Interviewer: Which surface of the target does this binder cover, and what are the two chains?

Target, a TNase-like domain-containing protein from Nitrospira: MKLLSTLQVQAVDGDTIRVGGERIRLHGIDTPELSEFEGPAAKRRLEELLRSGSIRIVPHGRDVYNRLVADVFVGEQNVADILRSEGFSKAG

Starting binder, a nanobody: QVQLQESGGGLVQPGGSLRLSCAASGSIASFSYLGWYRQPPGKQREWVATITRSGTTVYADSVKGRFAISRDNAKNTVYLQMNDLKPEDTAVYYCNARESGETSWGQGTQVTVSS

Computed backbone of the complex, before any changes:
């Protein structure tokens, strides 16, 4: 478990962040890719959330594609839950 | 599949305002993403603004504070209020709706900002 300032974390797209050169996929959500028309909106929303409070990362290891996966919190709220409740998950 | 039709474009002087409308042929209430994109002359189409099913709005940096997206589910219409228009806002504006991997686009409406 790590607490990070917003200046140390960057959104890569709507469900992926970069921390110290490492890419971390948000656990439990799948957002539109940057190459899709909806991708920029999803990324922008993640950027806004990451700037809204203290960031805490809870790692879950790697998935079947060897991607580093984690829960990411701002304040007491899970970012994936916020994005899902706001409609940024892929349908389906 | 929903059909989308934009209206409200035109010629306006810098600093002026326009309100774009996007009428849908069916219900928009369930769509995950409703948005506006634009294609400036000689450039690729770029994202402008999005409103989600939950009502969350997000904007490109170039328009934030000047443009406002909204929706009226009873009228199946999405709006883009554009204020303090600048010459760089000149583009064809497209409405977009997406649900379950299906994407619908309007035909576009021209906005020209010129003195």
């Amino acid at each position: 478990m790590k607490l990070l300032s917003t200046l140390q974390v960057q959104a890569v797209d709507g469900d992926t962040i970069r921390v110290g050169g490492e890419r971390i996929r948000l656990h439990g959500i799948d957002t539109p890719e940057l190459s899709e028309f909806e991708g920029p909106a999803a990324k922008r929303r993640l950027e806004e959330l990451l700037r809204s409070g203290s960031i805490r990362i809870v790692p879950h290891g790697r998935d079947v594609y060897n991607r580093l996966v984690a829960d990411v919190f701002v304040g007491e709220q899970n970012v994936a839950d916020i994005l899902r409740s706001e409609g940024f998950s892929k349908a389906g | 599949q929903v059909q989308l039709q934009e209206s409200g474009g035109g010629l306006v002087q810098p600093g002026g305002s326009l309100r774009l409308s996007c009428a849908a042929s069916g219900s928009i209430a369930s769509f995950s993403y409703l948005g506006w994109y634009r294609q400036p002359p000689g450039k690729q189409r770029e994202w402008v603004a999005t409103i989600t099913r939950s009502g969350t709005t997000v904007y490109a940096d170039s328009v934030k504070g000047r443009f406002a997206i909204s929706r009226d589910n009873a009228k199946n219409t999405v709006y883009l209020q554009m204020n303090d228009l600048k010459p760089e806002d000149t583009a064809v504006y497209y409405c977009n709706a997406r649900e379950s991997g299906e994407t619908s686009w309007g035909q576009g409406t021209q906005v020209t900002v010129s003195s």

Designer: It covers one side of a helix and two nearby loops. On the target, E38, P40, A41, R44, R45 and E48 lie on the helix. P32 and F37 come from one loop, and the stretch from S85 to G92 supplies the other edge. So the surface mixes charged groups with greasy patches, chiefly F37, A41 and F88.

In the starting binder, Y37 and W105 pack on the target's F37, W47 covers P40 and A41, and V58 lies against R44 and R45. R98 pairs with E38, D61 with R44, and K64 with E48. Numbering is sequential along each chain, not an antibody scheme. The structures, and every gain, loss or tie we discuss, are computed estimates, not measurements.

Interviewer: Start in CDR1, where the binder's S32 only grazes the target's G87. Rate S32→I: helps, hurts, or neutral?

Designer: Neutral, by prediction. The starting binder remains the running best. I32 reaches G87, A91 and G92, but only lightly. The larger greasy side chain probably finds too little to pack against to matter.

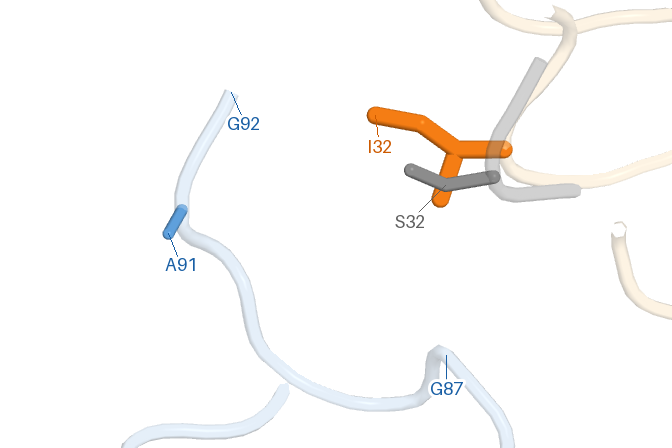
Close-up of S32→I, old side chain gray and new one orange, with the target's G87, A91 and G92 in blue. In every panel, a dashed line is a polar contact in that particular model; the text follows the consensus of the predictions, so the two can differ.

Interviewer: Next door, the binder's Y33 packs on the target's E38 and F88. Compared with the running best, does the Y33→F variant improve binding?

Designer: No, modelled binding is on a par, so Y33 stays. F33 still packs on E38 and F88, and also meets G87. The substitution removes a hydroxyl but keeps the aromatic ring, which is probably the part that counts here.

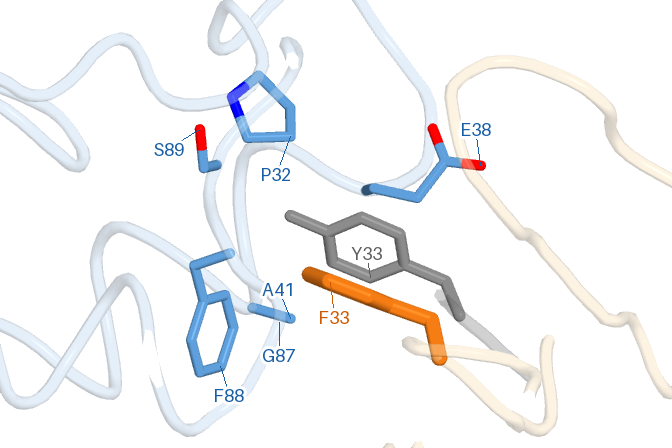
Close-up of Y33→F beside the target's P32, E38, A41, G87, F88 and S89.

Interviewer: In CDR2, S54 lightly touches the target's E86. What would you expect if S54→P were applied?

Designer: Expect much stronger binding, according to the predictions. This variant becomes the running best. P54 packs on both E86 and G87, where serine had only a glancing contact. Nearby, Y33 gains an H-bond to the backbone of G87, T52 packs on G87, and T56 packs on F88. A likely reason is that proline offers more nonpolar surface than serine.

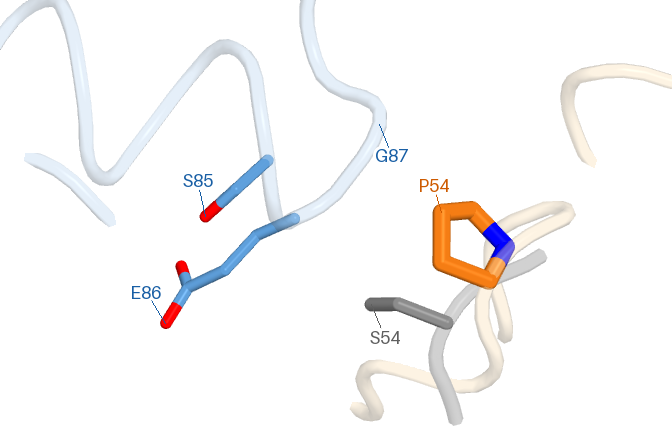
Close-up of S54→P with the target's S85, E86 and G87.

Interviewer: Now CDR3. The binder's R98 packs on the target's E38 and forms salt bridges with E36 and E38. Is the R98→E variant predicted to be an improvement on the running best?

Designer: No, a step backward; R98 is kept. E98 still packs on E38, but both salt bridges are gone and two negative charges now sit close together. That swap of attraction for likely repulsion fits the predicted loss. T52 also loses its packing on G87.

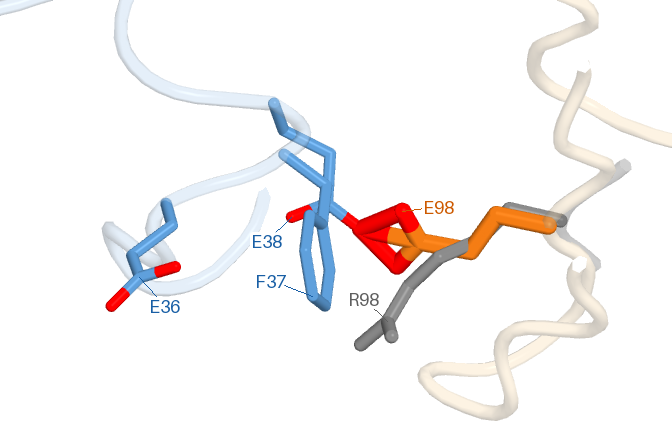
Close-up of R98→E with the target's E36, F37 and E38.

Interviewer: Return to the binder's P54, on the target's E86 and G87. Rank P54→G against the running best: which binds more strongly?

Designer: The running best, by a wide predicted margin, so P54 stays. G54 makes no steady contact with the target. T52 and T56 pick up new contacts with E86, and T56 also reaches R45, but Y33 and T52 lose H-bonds to the target's backbone. Glycine has no side chain to replace proline's packing, which probably explains much of the drop.

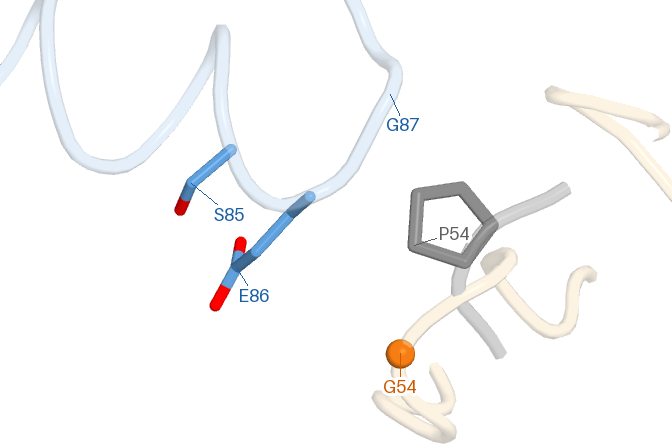
Close-up of P54→G with the target's S85, E86 and G87.

Interviewer: Consider a double variant: Y33→F in CDR1 with S100→G in CDR3. Y33 now packs on the target's P32, E38 and F88 and H-bonds to the backbone of G87 and F88, while S100 only brushes A91. Is the pair likely to make the binder stickier?

Designer: No, predicted stickiness is unchanged, and neither substitution is carried forward. F33 keeps all three packing contacts but loses both H-bonds. G100 has no steady contact, though S100 had little to lose. Together the changes are tolerated; the pair alone can't show what each contributes.

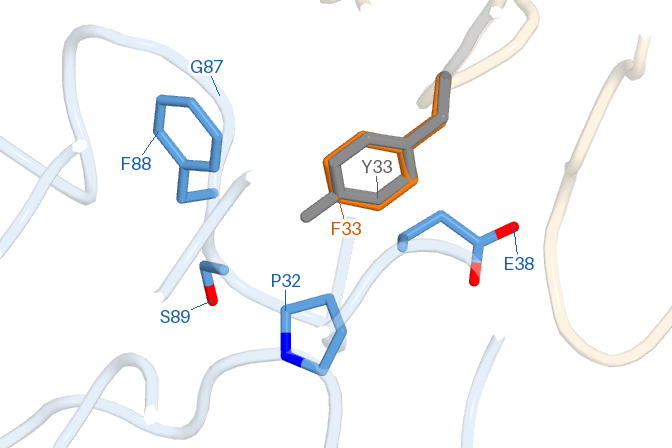
Close-up of the Y33→F part of the double variant, with the target's P32, E38, G87, F88 and S89.

Interviewer: Another pair: S32→R in CDR1 and V58→L in CDR2. S32 barely meets the target's G87, while V58 packs on R44, R45 and F88. Rate it: helps, hurts, or neutral?

Designer: Hurts, and badly, in the predictions. The running best is unchanged. The model doesn't settle on a trustworthy placement for this variant, so there are no new contacts to interpret. Nor can the loss be assigned to either substitution from this result.

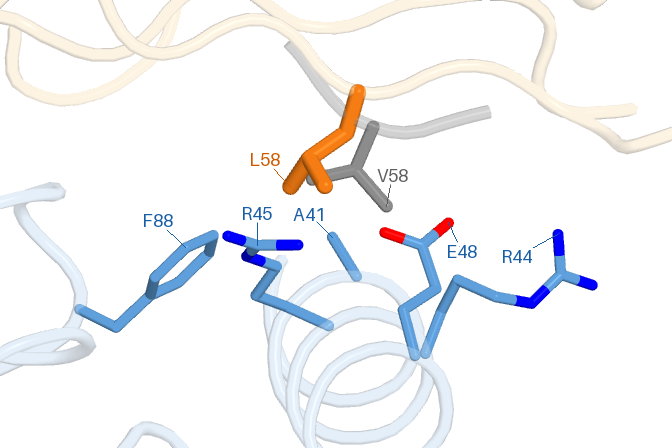
Close-up of the V58→L part of the double variant, with the target's A41, R44, R45, E48 and F88.

Interviewer: What about a long, charged side chain at position 54? Compared with the running best, does P54→R improve binding?

Designer: No, binding is predicted to decline, and P54 stays. R54 still packs on the target's E86 but loses G87. Arginine's positive charge near a glutamate might sound attractive, yet no salt bridge appears. Proline's compact, nonpolar contact probably suits this spot better.

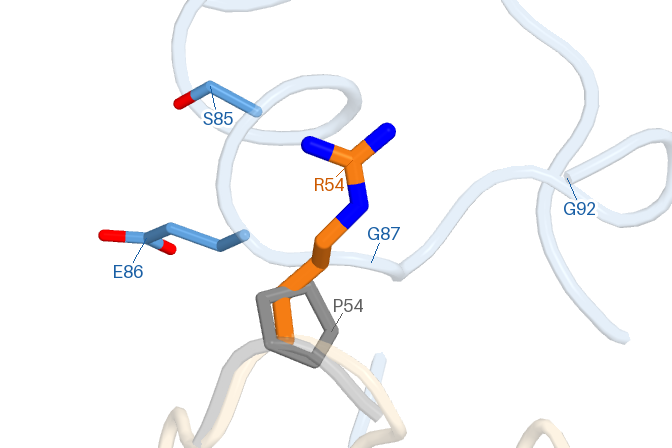
Close-up of P54→R with the target's S85, E86, G87 and G92.

Interviewer: Two CDR2 substitutions together, then: T50→I and T56→S. T50 packs on the target's A41, and T56 on E86 and F88. What would you expect?

Designer: Expect far weaker binding, on the computed ranking; the running best keeps both threonines. I50 still packs on A41, and S56 H-bonds to E86. Y33, however, loses its packing on P32 and F88 and its H-bond to the backbone of G87. The disturbance reaches beyond the substituted residues, but the pair doesn't reveal which change causes it.

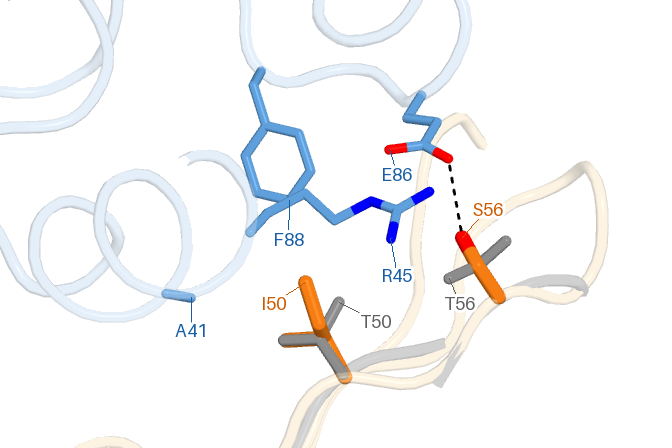
Close-up of T50→I and T56→S, the old binder laid onto the new pose, with the target's A41, R45, E86 and F88.

Interviewer: Take position 58 alone, with a polar side chain of similar size. Is V58→T predicted to be an improvement on the running best?

Designer: No, a large step backward, and V58 remains. V58 packs on the target's R44, R45 and F88; with T58 the model offers no dependable placement. Valine and threonine are close in size, so the added polarity is a plausible cause, though the contacts can't confirm it.

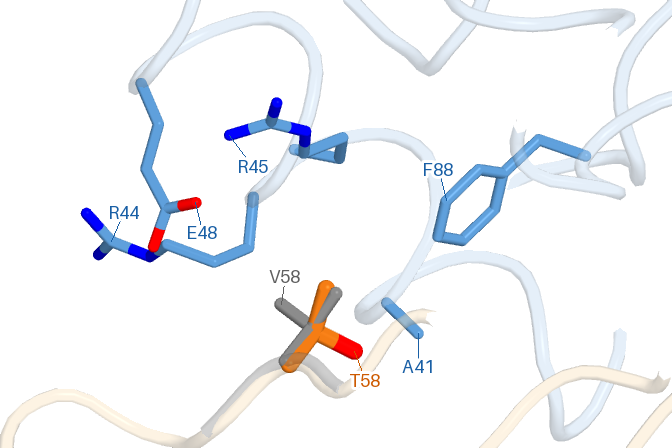
Close-up of V58→T, laid onto the earlier design's pose, with the target's A41, R44, R45, E48 and F88.

Interviewer: Y33→F by itself, now with P54 in place. Rank it against the running best: which binds more strongly?

Designer: Neither; they look equivalent in the predictions, and Y33 is retained. F33 keeps its packing on the target's P32, E38 and F88 while losing the H-bonds to the backbone of G87 and F88. Again, the ring seems to matter more than the hydroxyl.

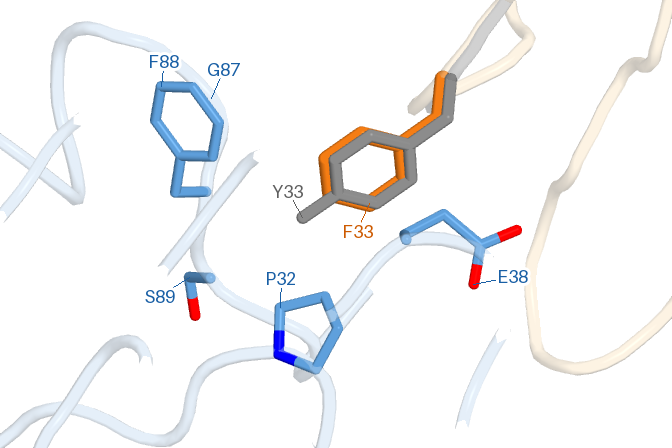
Close-up of the single substitution Y33→F with the target's P32, E38, G87, F88 and S89.

Interviewer: Suppose R98 becomes neutral rather than negative. Is R98→N likely to make the binder stickier?

Designer: No, likely less sticky, as modelled, so R98 stays. N98 makes no steady contact, losing the packing on the target's E38 and the salt bridges with E36 and E38. Asparagine is shorter and uncharged, so it probably can't replace arginine among these acids.

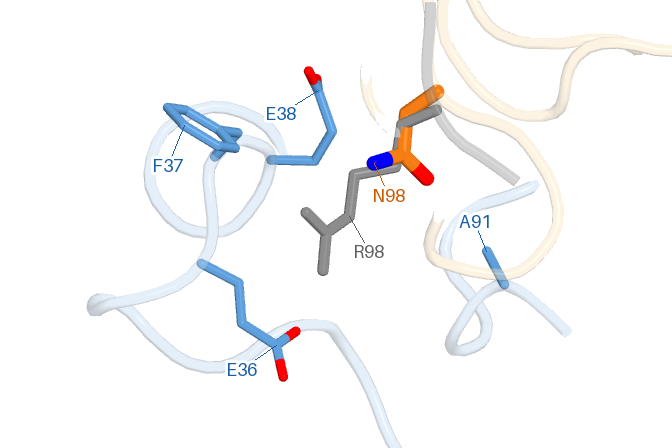
Close-up of R98→N with the target's E36, F37, E38 and A91.

Interviewer: In CDR2, T52 packs on the target's G87 and F88 and H-bonds to the backbone of E86. Rate T52→S: helps, hurts, or neutral?

Designer: Hurts, with a large predicted loss; T52 is kept. S52 preserves the H-bond but loses both packing contacts. Serine lacks threonine's methyl group, so that small nonpolar contact is probably important.

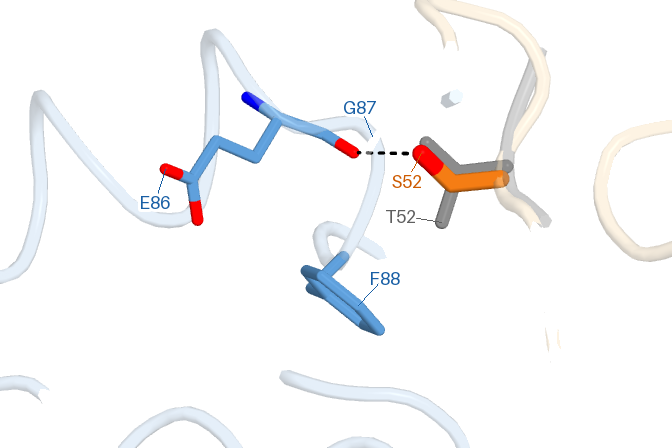
Close-up of T52→S with the target's E86, G87 and F88.

Interviewer: And V58→L without the change at position 32? Compared with the running best, does it improve binding?

Designer: No, predicted binding declines sharply, and V58 stays. L58 still packs on the target's R44 and R45 but loses F88. The whole pose shifts: T50 leaves A41, and Y33 leaves P32. Leucine's extra bulk may not fit here. This substitution alone is enough to produce a large loss, so the earlier pair says little about S32→R.

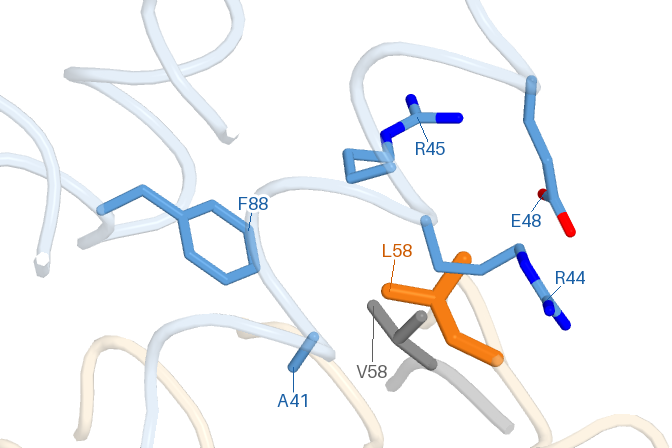
Close-up of the single substitution V58→L with the target's A41, R44, R45, E48 and F88.

Interviewer: Let's separate the other pair as well. What would you expect from T56→S alone?

Designer: Expect stronger binding, by prediction. S56 is carried into the new running best. It gives up packing on the target's F88 but keeps E86 and gains an H-bond to that residue's backbone. V58 also packs on A41. The smaller side chain may allow a better local fit. The earlier pair's loss therefore points towards T50→I, or its combination with S56.

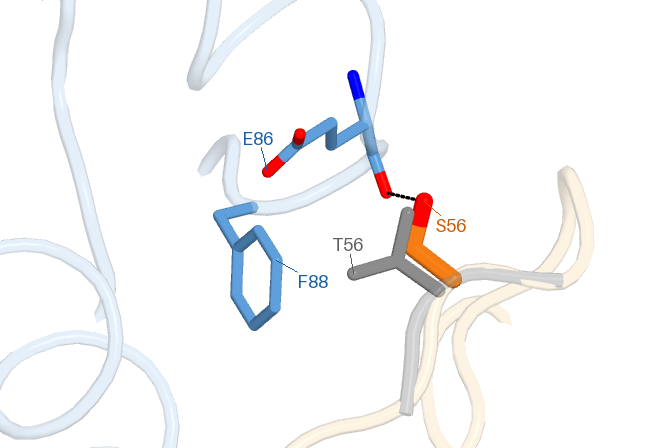
Close-up of the single substitution T56→S with the target's E86 and F88.

Interviewer: One more pair: S32→Q in CDR1 and E99→K in CDR3. S32 now packs on the target's A91, while E99 only skims A91 and G92. Is this variant predicted to be an improvement on the running best?

Designer: Yes, an improvement, and both substitutions are carried forward. Q32 keeps A91 and adds an H-bond to the backbone of G87, plausibly because it is longer and still polar. K99 has only a light contact with A91. R98 loses its salt bridge with E36 but packs on A91, and S100 gains a backbone-to-backbone H-bond there. The credit belongs to the pair, since neither change is isolated.

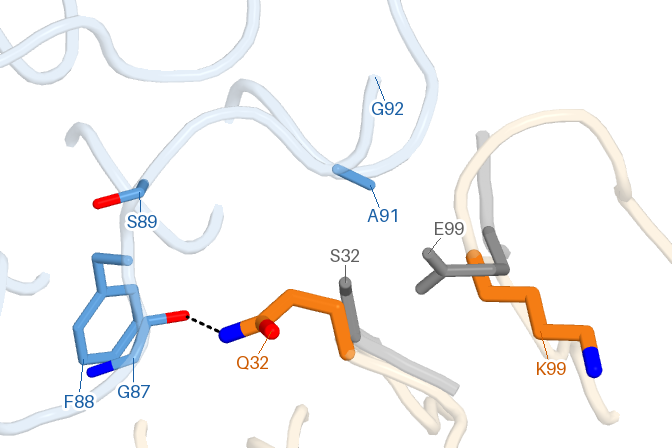
Close-up of S32→Q and E99→K with the target's G87, F88, S89, A91 and G92.

Interviewer: Position 58 again, now with a compact ring. Rank V58→P against the running best: which binds more strongly?

Designer: The running best, in the predictions, so V58 stays. P58 keeps the target's A41, R44 and F88 but loses R45. S56 also loses its H-bond to the backbone of E86. Proline is nonpolar, yet its ring probably doesn't reproduce valine's fit.

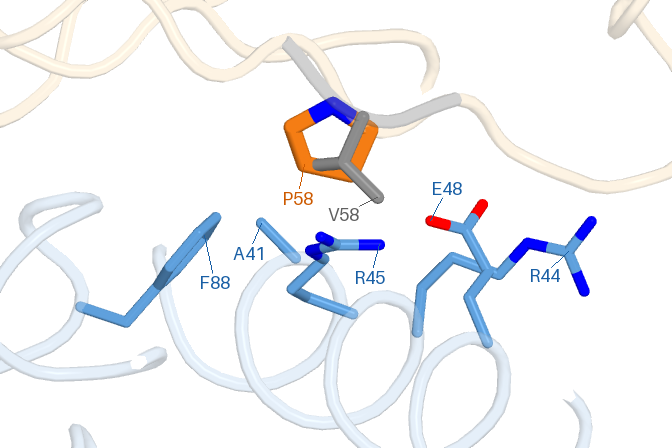
Close-up of V58→P with the target's A41, R44, R45, E48 and F88.

Interviewer: Beside it, Y59 meets the target's R44 through its own backbone. Is Y59→Q likely to make the binder stickier?

Designer: No, likely unchanged, on the modelled ranking, and Y59 is retained. Q59 keeps the same backbone H-bond to R44. The side chain isn't making the listed contact, which probably explains why replacing it matters little.

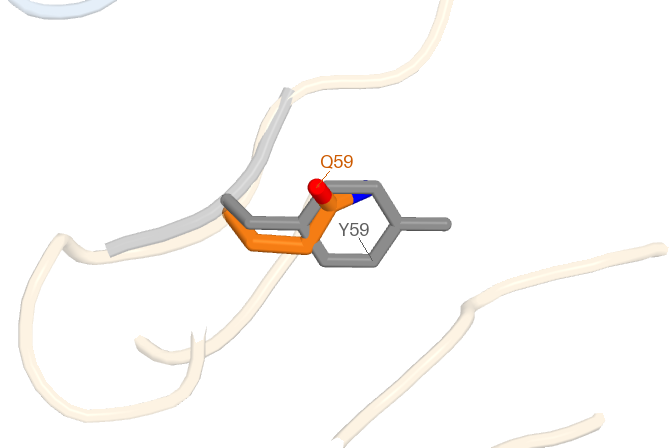
Close-up of Y59→Q, where no target residue lies close enough to be drawn.

Interviewer: Which design stands as the overall best, and what does it teach?

Designer: The variant carrying Q32, P54, S56 and K99 is the overall best, predicted to bind far more strongly than the starting binder.

Best binder: QVQLQESGGGLVQPGGSLRLSCAASGSIASFQYLGWYRQPPGKQREWVATITRPGSTVYADSVKGRFAISRDNAKNTVYLQMNDLKPEDTAVYYCNARKSGETSWGQGTQVTVSS

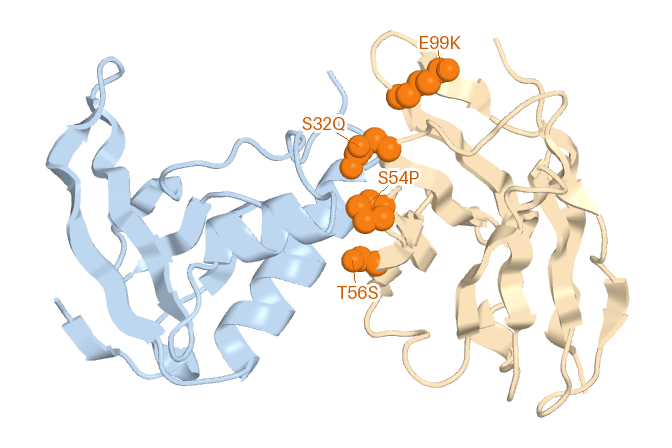
The whole complex, target pale blue and binder pale orange, with side chains that differ from the starting binder shown as orange spheres.

Interviewer: So what does this target want from a binder?

Designer: The predictions favor a close-fitting CDR2. Position 54 wants proline against E86 and G87; serine, glycine and arginine all rank lower. Position 52 wants threonine, whose packing on G87 and F88 seems to matter beyond its H-bond. Position 58 wants valine near A41, R44, R45 and F88: avoid leucine, threonine and proline. At position 56, serine is favored over threonine. Keep T50 against A41, though the evidence against isoleucine comes only from a pair.

Position 98 needs arginine's positive charge facing E38; avoid glutamate or asparagine. Position 33 needs an aromatic ring, but tyrosine and phenylalanine look interchangeable. Q32 and K99 are favored together, with their separate contributions unresolved. Position 59 tolerates glutamine.

Y37 and W105 on F37, W47 on P40 and A41, and the charged pairs D61 with R44 and K64 with E48 also hold the modelled interface. No substitution tests them, so keeping them is a sensible default, not a demonstrated rule.